Scientist: The binder covers a surface made mostly of loops, with a few strand residues alongside, on lipoprotein LppC from Fundidesulfovibrio. It is a 63-residue minibinder with two helices.

The target sequence is: MKGFARAAFLAALFLFLAGAEARASALSVSSPAFKDGERMPRQSGCEGGDRSPPLQVVGVPGEAKSLAILMTEQDSPRGQQPLWIAYNLAPTYISIAENQPRTRQLKGGGMQIALGNAKPGYTGPCPPAGVTRRYLIEVFALDSLLDLPENATKQDFLLAVEGHILVRGWITGRYKK

The starting binder is: MALIKLTEEEIREIYEENLRAIKQQAKANGGKVYGPRYADPPNTFEEFKADYERWFEAIRRLR

Here is the predicted structure of the unmutated complex.
Amino acid sequence: MKGFARAAFLAALFLFLAGAEARASALSVSSPAFKDGERMPRQSGCEGGDRSPPLQVVGVPGEAKSLAILMTEQDSPRGQQPLWIAYNLAPTYISIAENQPRTRQLKGGGMQIALGNAKPGYTGPCPPAGVTRRYLIEVFALDSLLDLPENATKQDFLLAVEGHILVRGWITGRYKK
Amino acid sequence: MALIKLTEEEIREIYEENLRAIKQQAKANGGKVYGPRYADPPNTFEEFKADYERWFEAIRRLR
Repeated sequence: MKGFARAAFLAALFLFLAGAEARASALSVSSPAFKDGERMPRQSGCEGGDRSPPLQVVGVPGEAKSLAILMTEQDSPRGQQPLWIAYNLAPTYISIAENQPRTRQLKGGGMQIALGNAKPGYTGPCPPAGVTRRYLIEVFALDSLLDLPENATKQDFLLAVEGHILVRGWITGRYKK
Repeated sequence: MALIKLTEEEIREIYEENLRAIKQQAKANGGKVYGPRYADPPNTFEEFKADYERWFEAIRRLR
């Protein structure tokens, strides 16, 4: 029984914490358009016009200064590819309407990143035909506003939120073209 | 591009959508909601509008 099981024990602890993270999500993220883990609507993907899904966010702390969104494709052989980054959203803005405009700046406040030099904002799921992939939509309640360039990367976003996350939550969708 | 503040009607639409979302989540969470903006009873529209306007002023100063 060498090694104190410390490495394996820590790995098992991280697996338990992953389950605890799901239970400990203080920010509740839902969508009127699909249930967590279920199929996203066709209009949210490339076949239906890349319309961002509507989101509802509950549990935003009173000290939050902003909300941010990160959507990633989970099952890509290229790794977790970002499809949507929005930030500096009002913490009172907990019902996020479907089909956010493809603009750098949102009316009422908020910014969106132009990922891969595309238009800013939401790019819908577009997996290979017949392939189902999962899409993780994370919402962060932050204790600060962020300052990011319009061509920021996912890594730039993750570095900017580091140390500022009060709570976060997520919803997962599936999409098949 | 200049920041564009929401109109009062747009703020009201968001407020009413937020109320529905809070009630749904309160039912799912055994009557609990989080944060002073979402206490039971919920904020009034005027309190919600004031919170938005303070926040909008803060993002205007980000530059």

Colleague: Every structure and outcome we discuss is computed rather than measured, so the effects are plausible but unconfirmed. Each mutant is made from, and compared with, the incumbent, meaning the best design so far.

Scientist: The first mutant changes binder Leu3 to His and Tyr38 to Asp, both in loops. Leu3 rests on target Gln105, while Tyr38 touches target Ile94 and hydrogen-bonds to the Pro91 backbone. What happens?

Colleague: It comes out ahead in the prediction and becomes the incumbent. His3 still meets target Gln105, and Asp38 has no stable partner, so the contacts don't explain the gain.

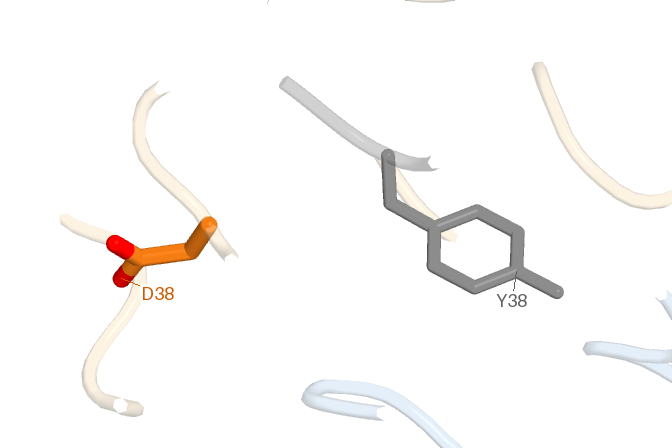
Tyr38 to Asp, with the old side chain gray and the new one orange; target residues, blue in close-ups, are too distant to appear here. Dashes in these pictures mark polar contacts in a single prediction; the description keeps to bonds found in a majority of the models.

Scientist: What about Leu6 to Phe, Gln24 to Ile, Arg37 to Ala and Phe56 to Tyr? On the target, Leu6 contacts Lys107 and Gly108, Gln24 hydrogen-bonds to Gln56, Arg37 grazes the loop from Val60 to Glu63, and Phe56 covers Gly108.

Colleague: They are predicted to weaken binding. Phe6 adds target Tyr93 and Tyr56 keeps Gly108, but Ile24 and Ala37 hold nothing steadily. Isoleucine cannot replace glutamine's hydrogen bond, which may contribute.

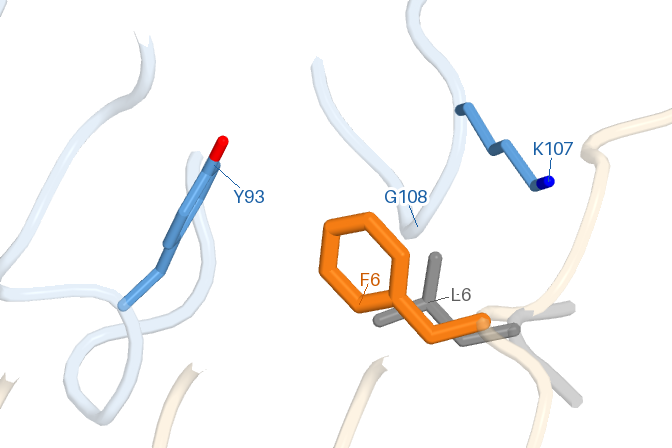
Leu6 to Phe, with target Tyr93, Lys107 and Gly108.

Scientist: Next are Asn18 to Met and Pro36 to Phe. Asn18, on the first helix, touches target Ile94 and hydrogen-bonds to the Thr92 and Ile94 backbone. Loop residue Pro36 has no regular partner.

Colleague: This mutant falls behind in the prediction. Met18 still touches target Ile94 but makes neither bond, Phe36 only brushes target Val60, and binder Ile22 loses its contact. Exposed backbone here probably wants a polar partner, which methionine is not.

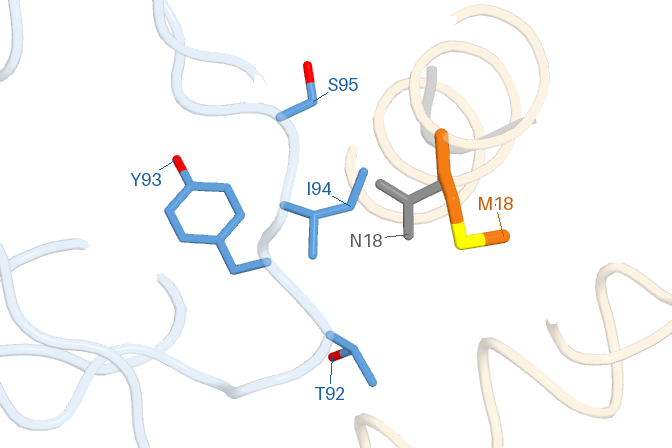
Asn18 to Met, with target Thr92, Tyr93, Ile94 and Ser95.

Scientist: And Ile22 to Leu with Gln24 to Glu, on the same helix? Ile22 lies against target Ile94, and Gln24 has its bond to target Gln56.

Colleague: The pair is predicted to be deleterious. Leu22 preserves the contact, whereas Glu24 lets go of the target. Trading an amide for a carboxylate removes a hydrogen-bond donor, a plausible cause, though leucine's different shape could also matter.

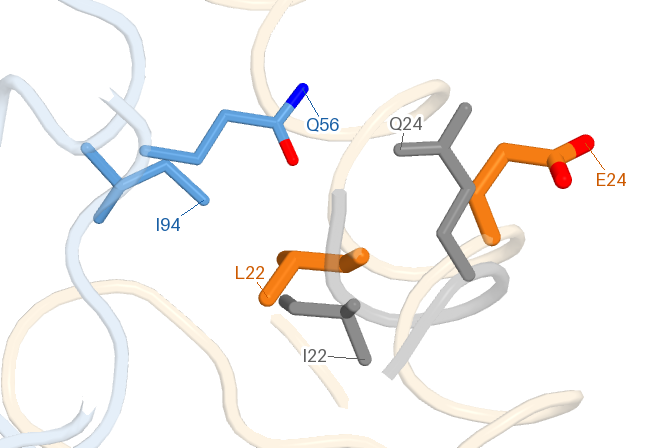
Ile22 to Leu and Gln24 to Glu, with target Gln56 and Ile94.

Scientist: Consider Ala2 to Gly, Lys5 to Met, Phe48 to Leu and Tyr52 to Arg. Ala2 skims target Gln105, and Lys5 skims Lys107 and Gly108. From the second helix, Phe48 meets target Thr92, while Tyr52 sits on target Gly108 and hydrogen-bonds to its backbone.

Colleague: That comes out far behind, with no reliably predicted placement and so no new contacts to read. Removing two aromatic rings may undermine both the interface and the binder's own packing.

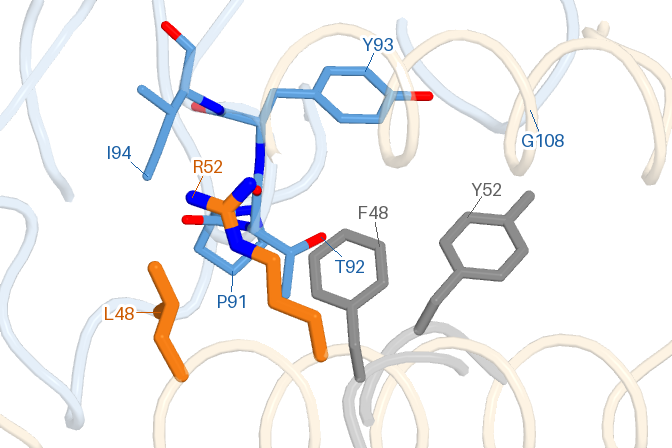
Tyr52 to Arg and Phe48 to Leu, overlaid on the incumbent's pose, with target Pro91 through Ile94 and Gly108.

Scientist: What of Glu17 to Tyr, Ala21 to Asn, Gln24 to Asp and Trp55 to Ser? Glu17 touches target Ser95, and Ala21 and Gln24 meet target Gln56. Trp55, on the second helix, nestles among target Leu89, Ala90, Pro91 and Gly109 and hydrogen-bonds to the Lys65 backbone.

Colleague: These are predicted to weaken binding greatly, and the binder's position becomes uncertain. Serine cannot fill the space of an indole ring, so I suspect that change, though it isn't isolated.

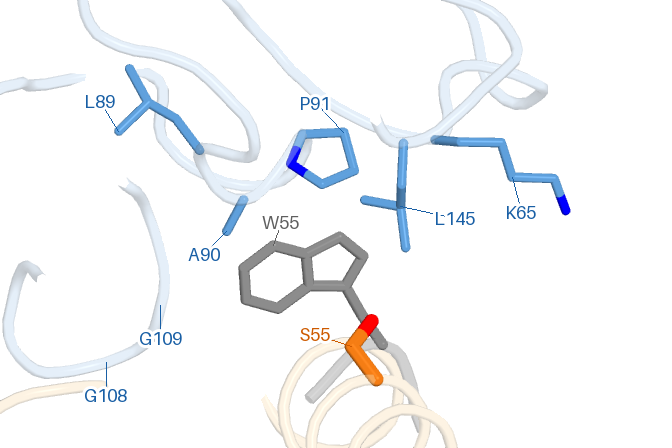
Trp55 to Ser, overlaid on the incumbent's pose, with target residues including Lys65, Leu89, Ala90 and Pro91.

Scientist: Suppose we change Ala2 to Pro and Phe56 to Ile. Ala2 just reaches target Gln105, and Phe56, on the second helix, lies over target Gly108.

Colleague: The prediction is strongly deleterious. Pro2 has no lasting contact and Ile56 hardly reaches Gly108. Binder Tyr52 also loses its hold on that glycine, and binder Ile4 leaves target Lys107. A flat ring probably covers glycine's exposed backbone, and supports its neighbours, better than a branched side chain.

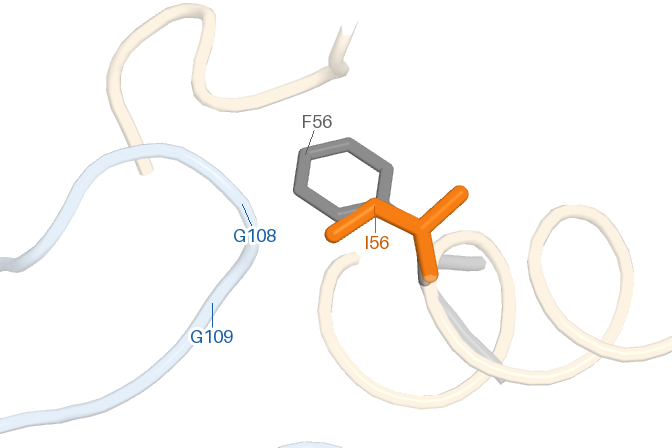
Phe56 to Ile, with target Gly108 and Gly109.

Scientist: How about Glu10 to Thr and Tyr52 to Trp? Glu10, on the first helix, forms a salt bridge with target Lys107, and Tyr52 bonds to the target's Gly108 backbone.

Colleague: The mutant lands far behind in the prediction. Thr10, short and uncharged, loses the bridge. Trp52 gives up Gly108 for target Ala90, Thr92 and Tyr93. The added packing apparently cannot repay two lost polar interactions, though their separate costs are unknown.

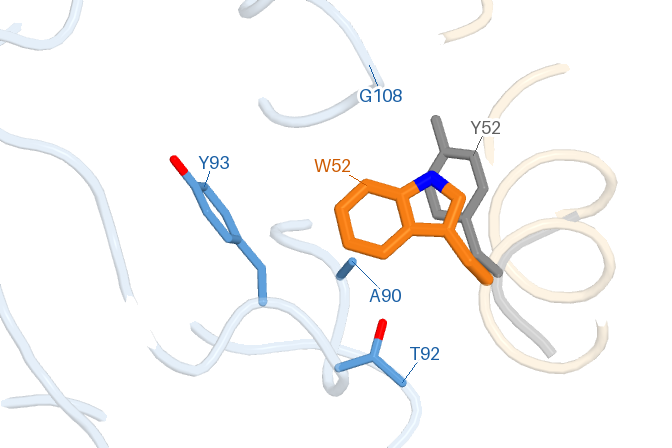
Tyr52 to Trp, with target Ala90, Thr92, Tyr93 and Gly108.

Scientist: Now Ala21 to Val and Gln25 to Phe, where the first helix faces the target's strands. Ala21 touches target Gln56, while Gln25 touches target Val58 and hydrogen-bonds to Ser30.

Colleague: Together they are predicted to strengthen binding greatly, and both enter the incumbent. Val21 stays on Gln56. Phe25 gives up the hydrogen bond but spans target Ser28 and Val58, and binder Glu17 gains a bond to target Ser95. Larger nonpolar side chains likely cover these strands more completely.

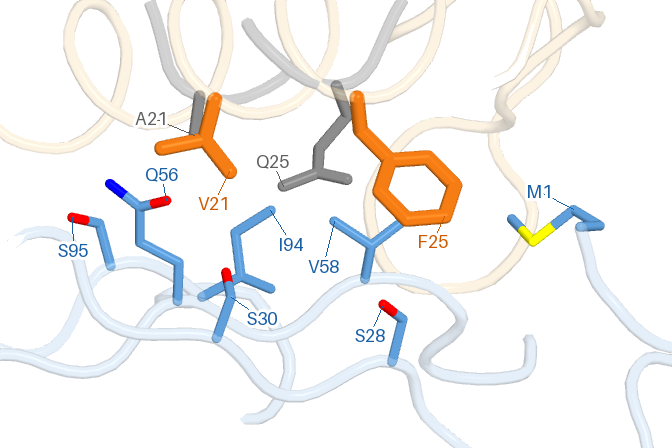
Gln25 to Phe and Ala21 to Val, with target residues including Ser28, Ser30, Gln56 and Val58.

Scientist: Take Leu6 to Asn, Glu17 to Val, Asn18 to Arg and Arg37 to Tyr. On the target, Leu6 now contacts Tyr93, Lys107 and Gly108, Glu17 bonds to Ser95, Asn18 to the Thr92 backbone, and Arg37 to the Val60 and Ala64 backbone.

Colleague: The set is predicted to be neutral, so the incumbent stays. Asn6 hydrogen-bonds to target Tyr93, Val17 scarcely meets Ser95, and Tyr37 moves to target Pro61 and Val167. Arg18 keeps the Thr92 bond, as methionine did not. Gains and losses may cancel.

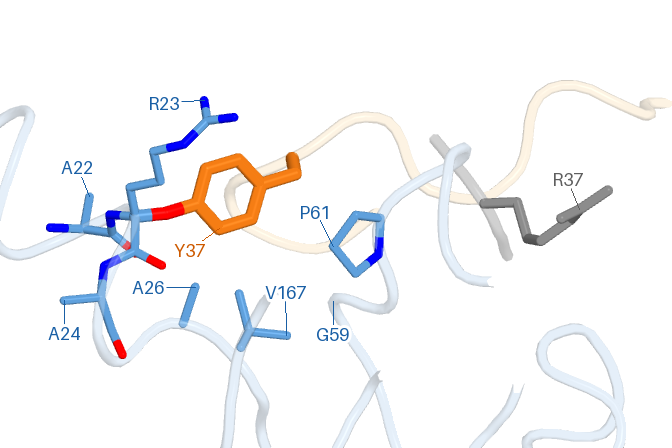
Arg37 to Tyr, with target residues including Gly59, Pro61 and Val167.

Scientist: What follows from Val21 to Ser and Trp55 to Val? Val21 leans on target Gln56, and Trp55 still bonds to target Lys65 from its site beside Pro91.

Colleague: Binding is predicted to weaken sharply, and no trustworthy pose emerges. Both changes remove nonpolar bulk. Since serine at binder position 55 accompanied the same outcome, the large ring and its hydrogen bond look important, although Ser21 may share the blame.

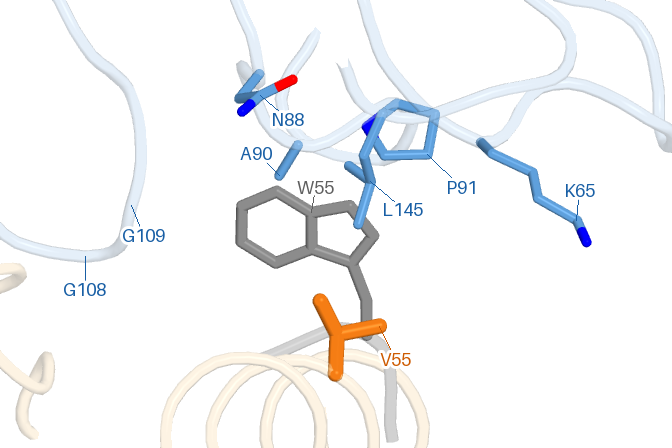
Trp55 to Val, overlaid on the incumbent's pose, with target residues including Lys65, Asn88, Pro91 and Leu145.

Scientist: And Glu17 to Ser with Phe48 to Trp? Glu17 both touches and hydrogen-bonds to target Ser95, and Phe48 rests on target Thr92.

Colleague: It comes out behind in the prediction. Ser17 keeps the bond but loses the packing, while Trp48 keeps Thr92 and adds a bond to its backbone. The contacts give no clear cause; serine may be too small, or tryptophan too bulky.

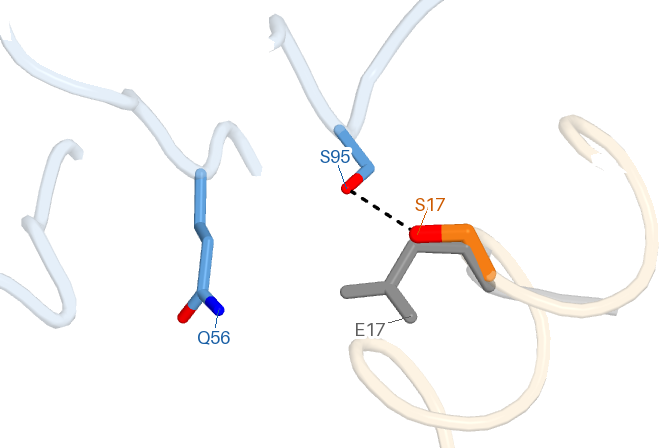
Glu17 to Ser, with target Gln56 and Ser95.

Scientist: In the loop between the helices, what do Pro36 to Gly and Asp38 to Asn do? Pro36 now touches target Thr92 and Ile94. Asp38 meets target Pro61 and Gly62, bonding to the latter's backbone, near the similarly charged Glu63.

Colleague: They come out about level in the prediction and aren't kept. Both new residues only brush the target around Val60. Relief of charge repulsion might offset the lost contacts, or this binder loop may contribute little.

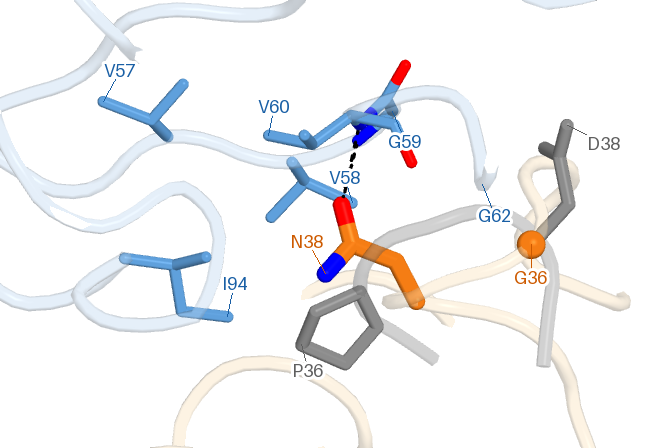
Asp38 to Asn and Pro36 to Gly, with target residues including Gly59, Val60, Gly62 and Ile94.

Scientist: Another mutant has Leu6 to Tyr, Tyr34 to Arg, Ile59 to Leu and Arg63 to Gln. Leu6 contacts target Tyr93, Lys107 and Gly108, and Ile59 contacts target Asn88 and Leu145. The other two have no steady partners.

Colleague: This is predicted to be beneficial, and all four carry forward. Tyr6 leaves Tyr93, keeps the other contacts and adds a hydrogen bond to the target's Lys107 backbone. Leu59 retains Asn88 while binder Trp55 picks up Leu145. Arg34 stays free, and Gln63 grazes target Gln105. The new bond may help, but can't be credited alone.

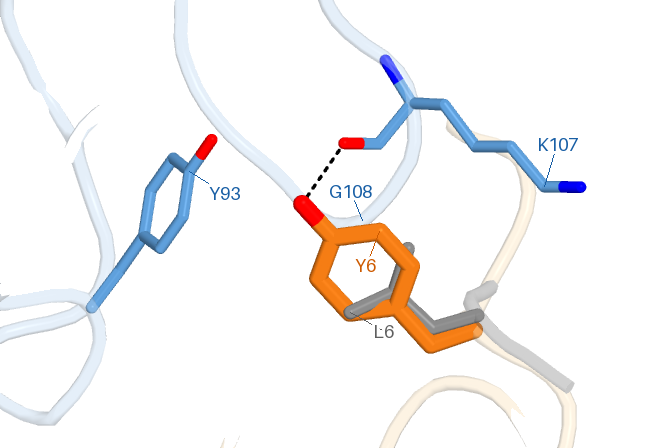
Leu6 to Tyr, with target Tyr93, Lys107 and Gly108.

Scientist: What about Ala2 to Val and Asp38 to Glu? Ala2 lightly touches target Gln105, and Asp38 now shares a backbone-to-backbone hydrogen bond with target Val60.

Colleague: Predicted binding is essentially unchanged, and the incumbent stands. Val2 remains marginal, and Glu38 lies against target Gly59 instead. Neither position seems to demand a close fit.

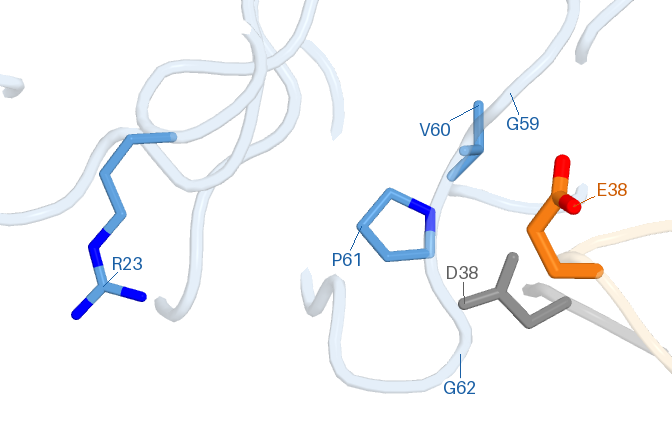
Asp38 to Glu, with target Arg23 and Gly59 through Gly62.

Scientist: And Tyr6 to Asp, Glu10 to Phe, Arg37 to Lys and Phe48 to Ile? Tyr6 and Glu10 both hold target Lys107, Arg37 bonds to target Val60 and Ala64, and Phe48 touches target Thr92.

Colleague: The prediction puts it far behind, and the binder shifts. Asp6 and Lys37 disengage, Phe10 meets target Gly108 without a salt bridge, and Ile48 stays on Thr92. Binder Met1 and His3 lose contacts too. Releasing Lys107 plausibly loosens that whole end.

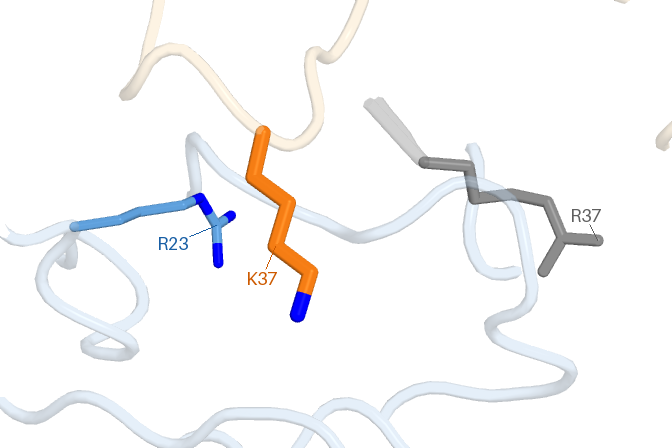
Arg37 to Lys, with target Arg23.

Scientist: Which design is best overall?

Colleague: The one carrying His3, Tyr6, Val21, Phe25, Arg34, Asp38, Leu59 and Gln63. It comes out far ahead of the start, with a confidently predicted interface.

Its sequence is: MAHIKYTEEEIREIYEENLRVIKQFAKANGGKVRGPRDADPPNTFEEFKADYERWFEALRRLQ

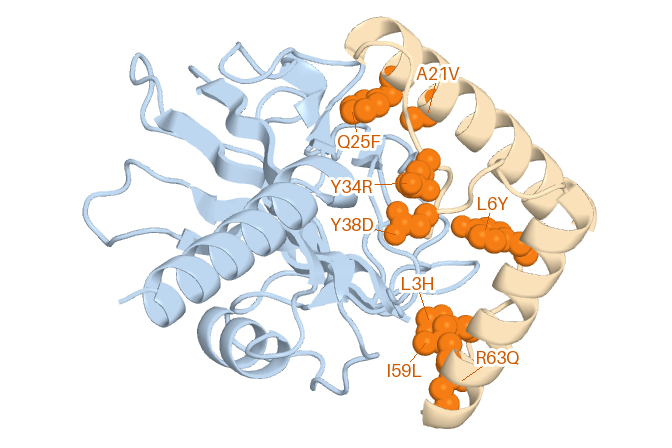
The final complex, with the target pale blue, the binder pale orange and side chains that differ from the start as orange spheres.

Scientist: So what does this target want from a binder?

Colleague: The changes came in groups, so individual roles are inferred. On the binder's second helix, the predictions favor aromatics: Trp55 beside target Pro91 and bonded to the Lys65 backbone, Tyr52 and Phe56 over target Gly108, and Phe48 on target Thr92. On the first helix, they favor nonpolar Val21 and Phe25 against the target's strands, a donor at position 18 for the target's Thr92 backbone, and probably Gln24. Target Lys107 is best served by acidic Glu10, with binder Tyr6 alongside.

Binder position 2 and loop positions 36 to 38 look more tolerant. The predictions argue against shrinking Trp55, breaking the salt bridge, or giving up Tyr52's hydrogen bond to the target backbone for extra bulk.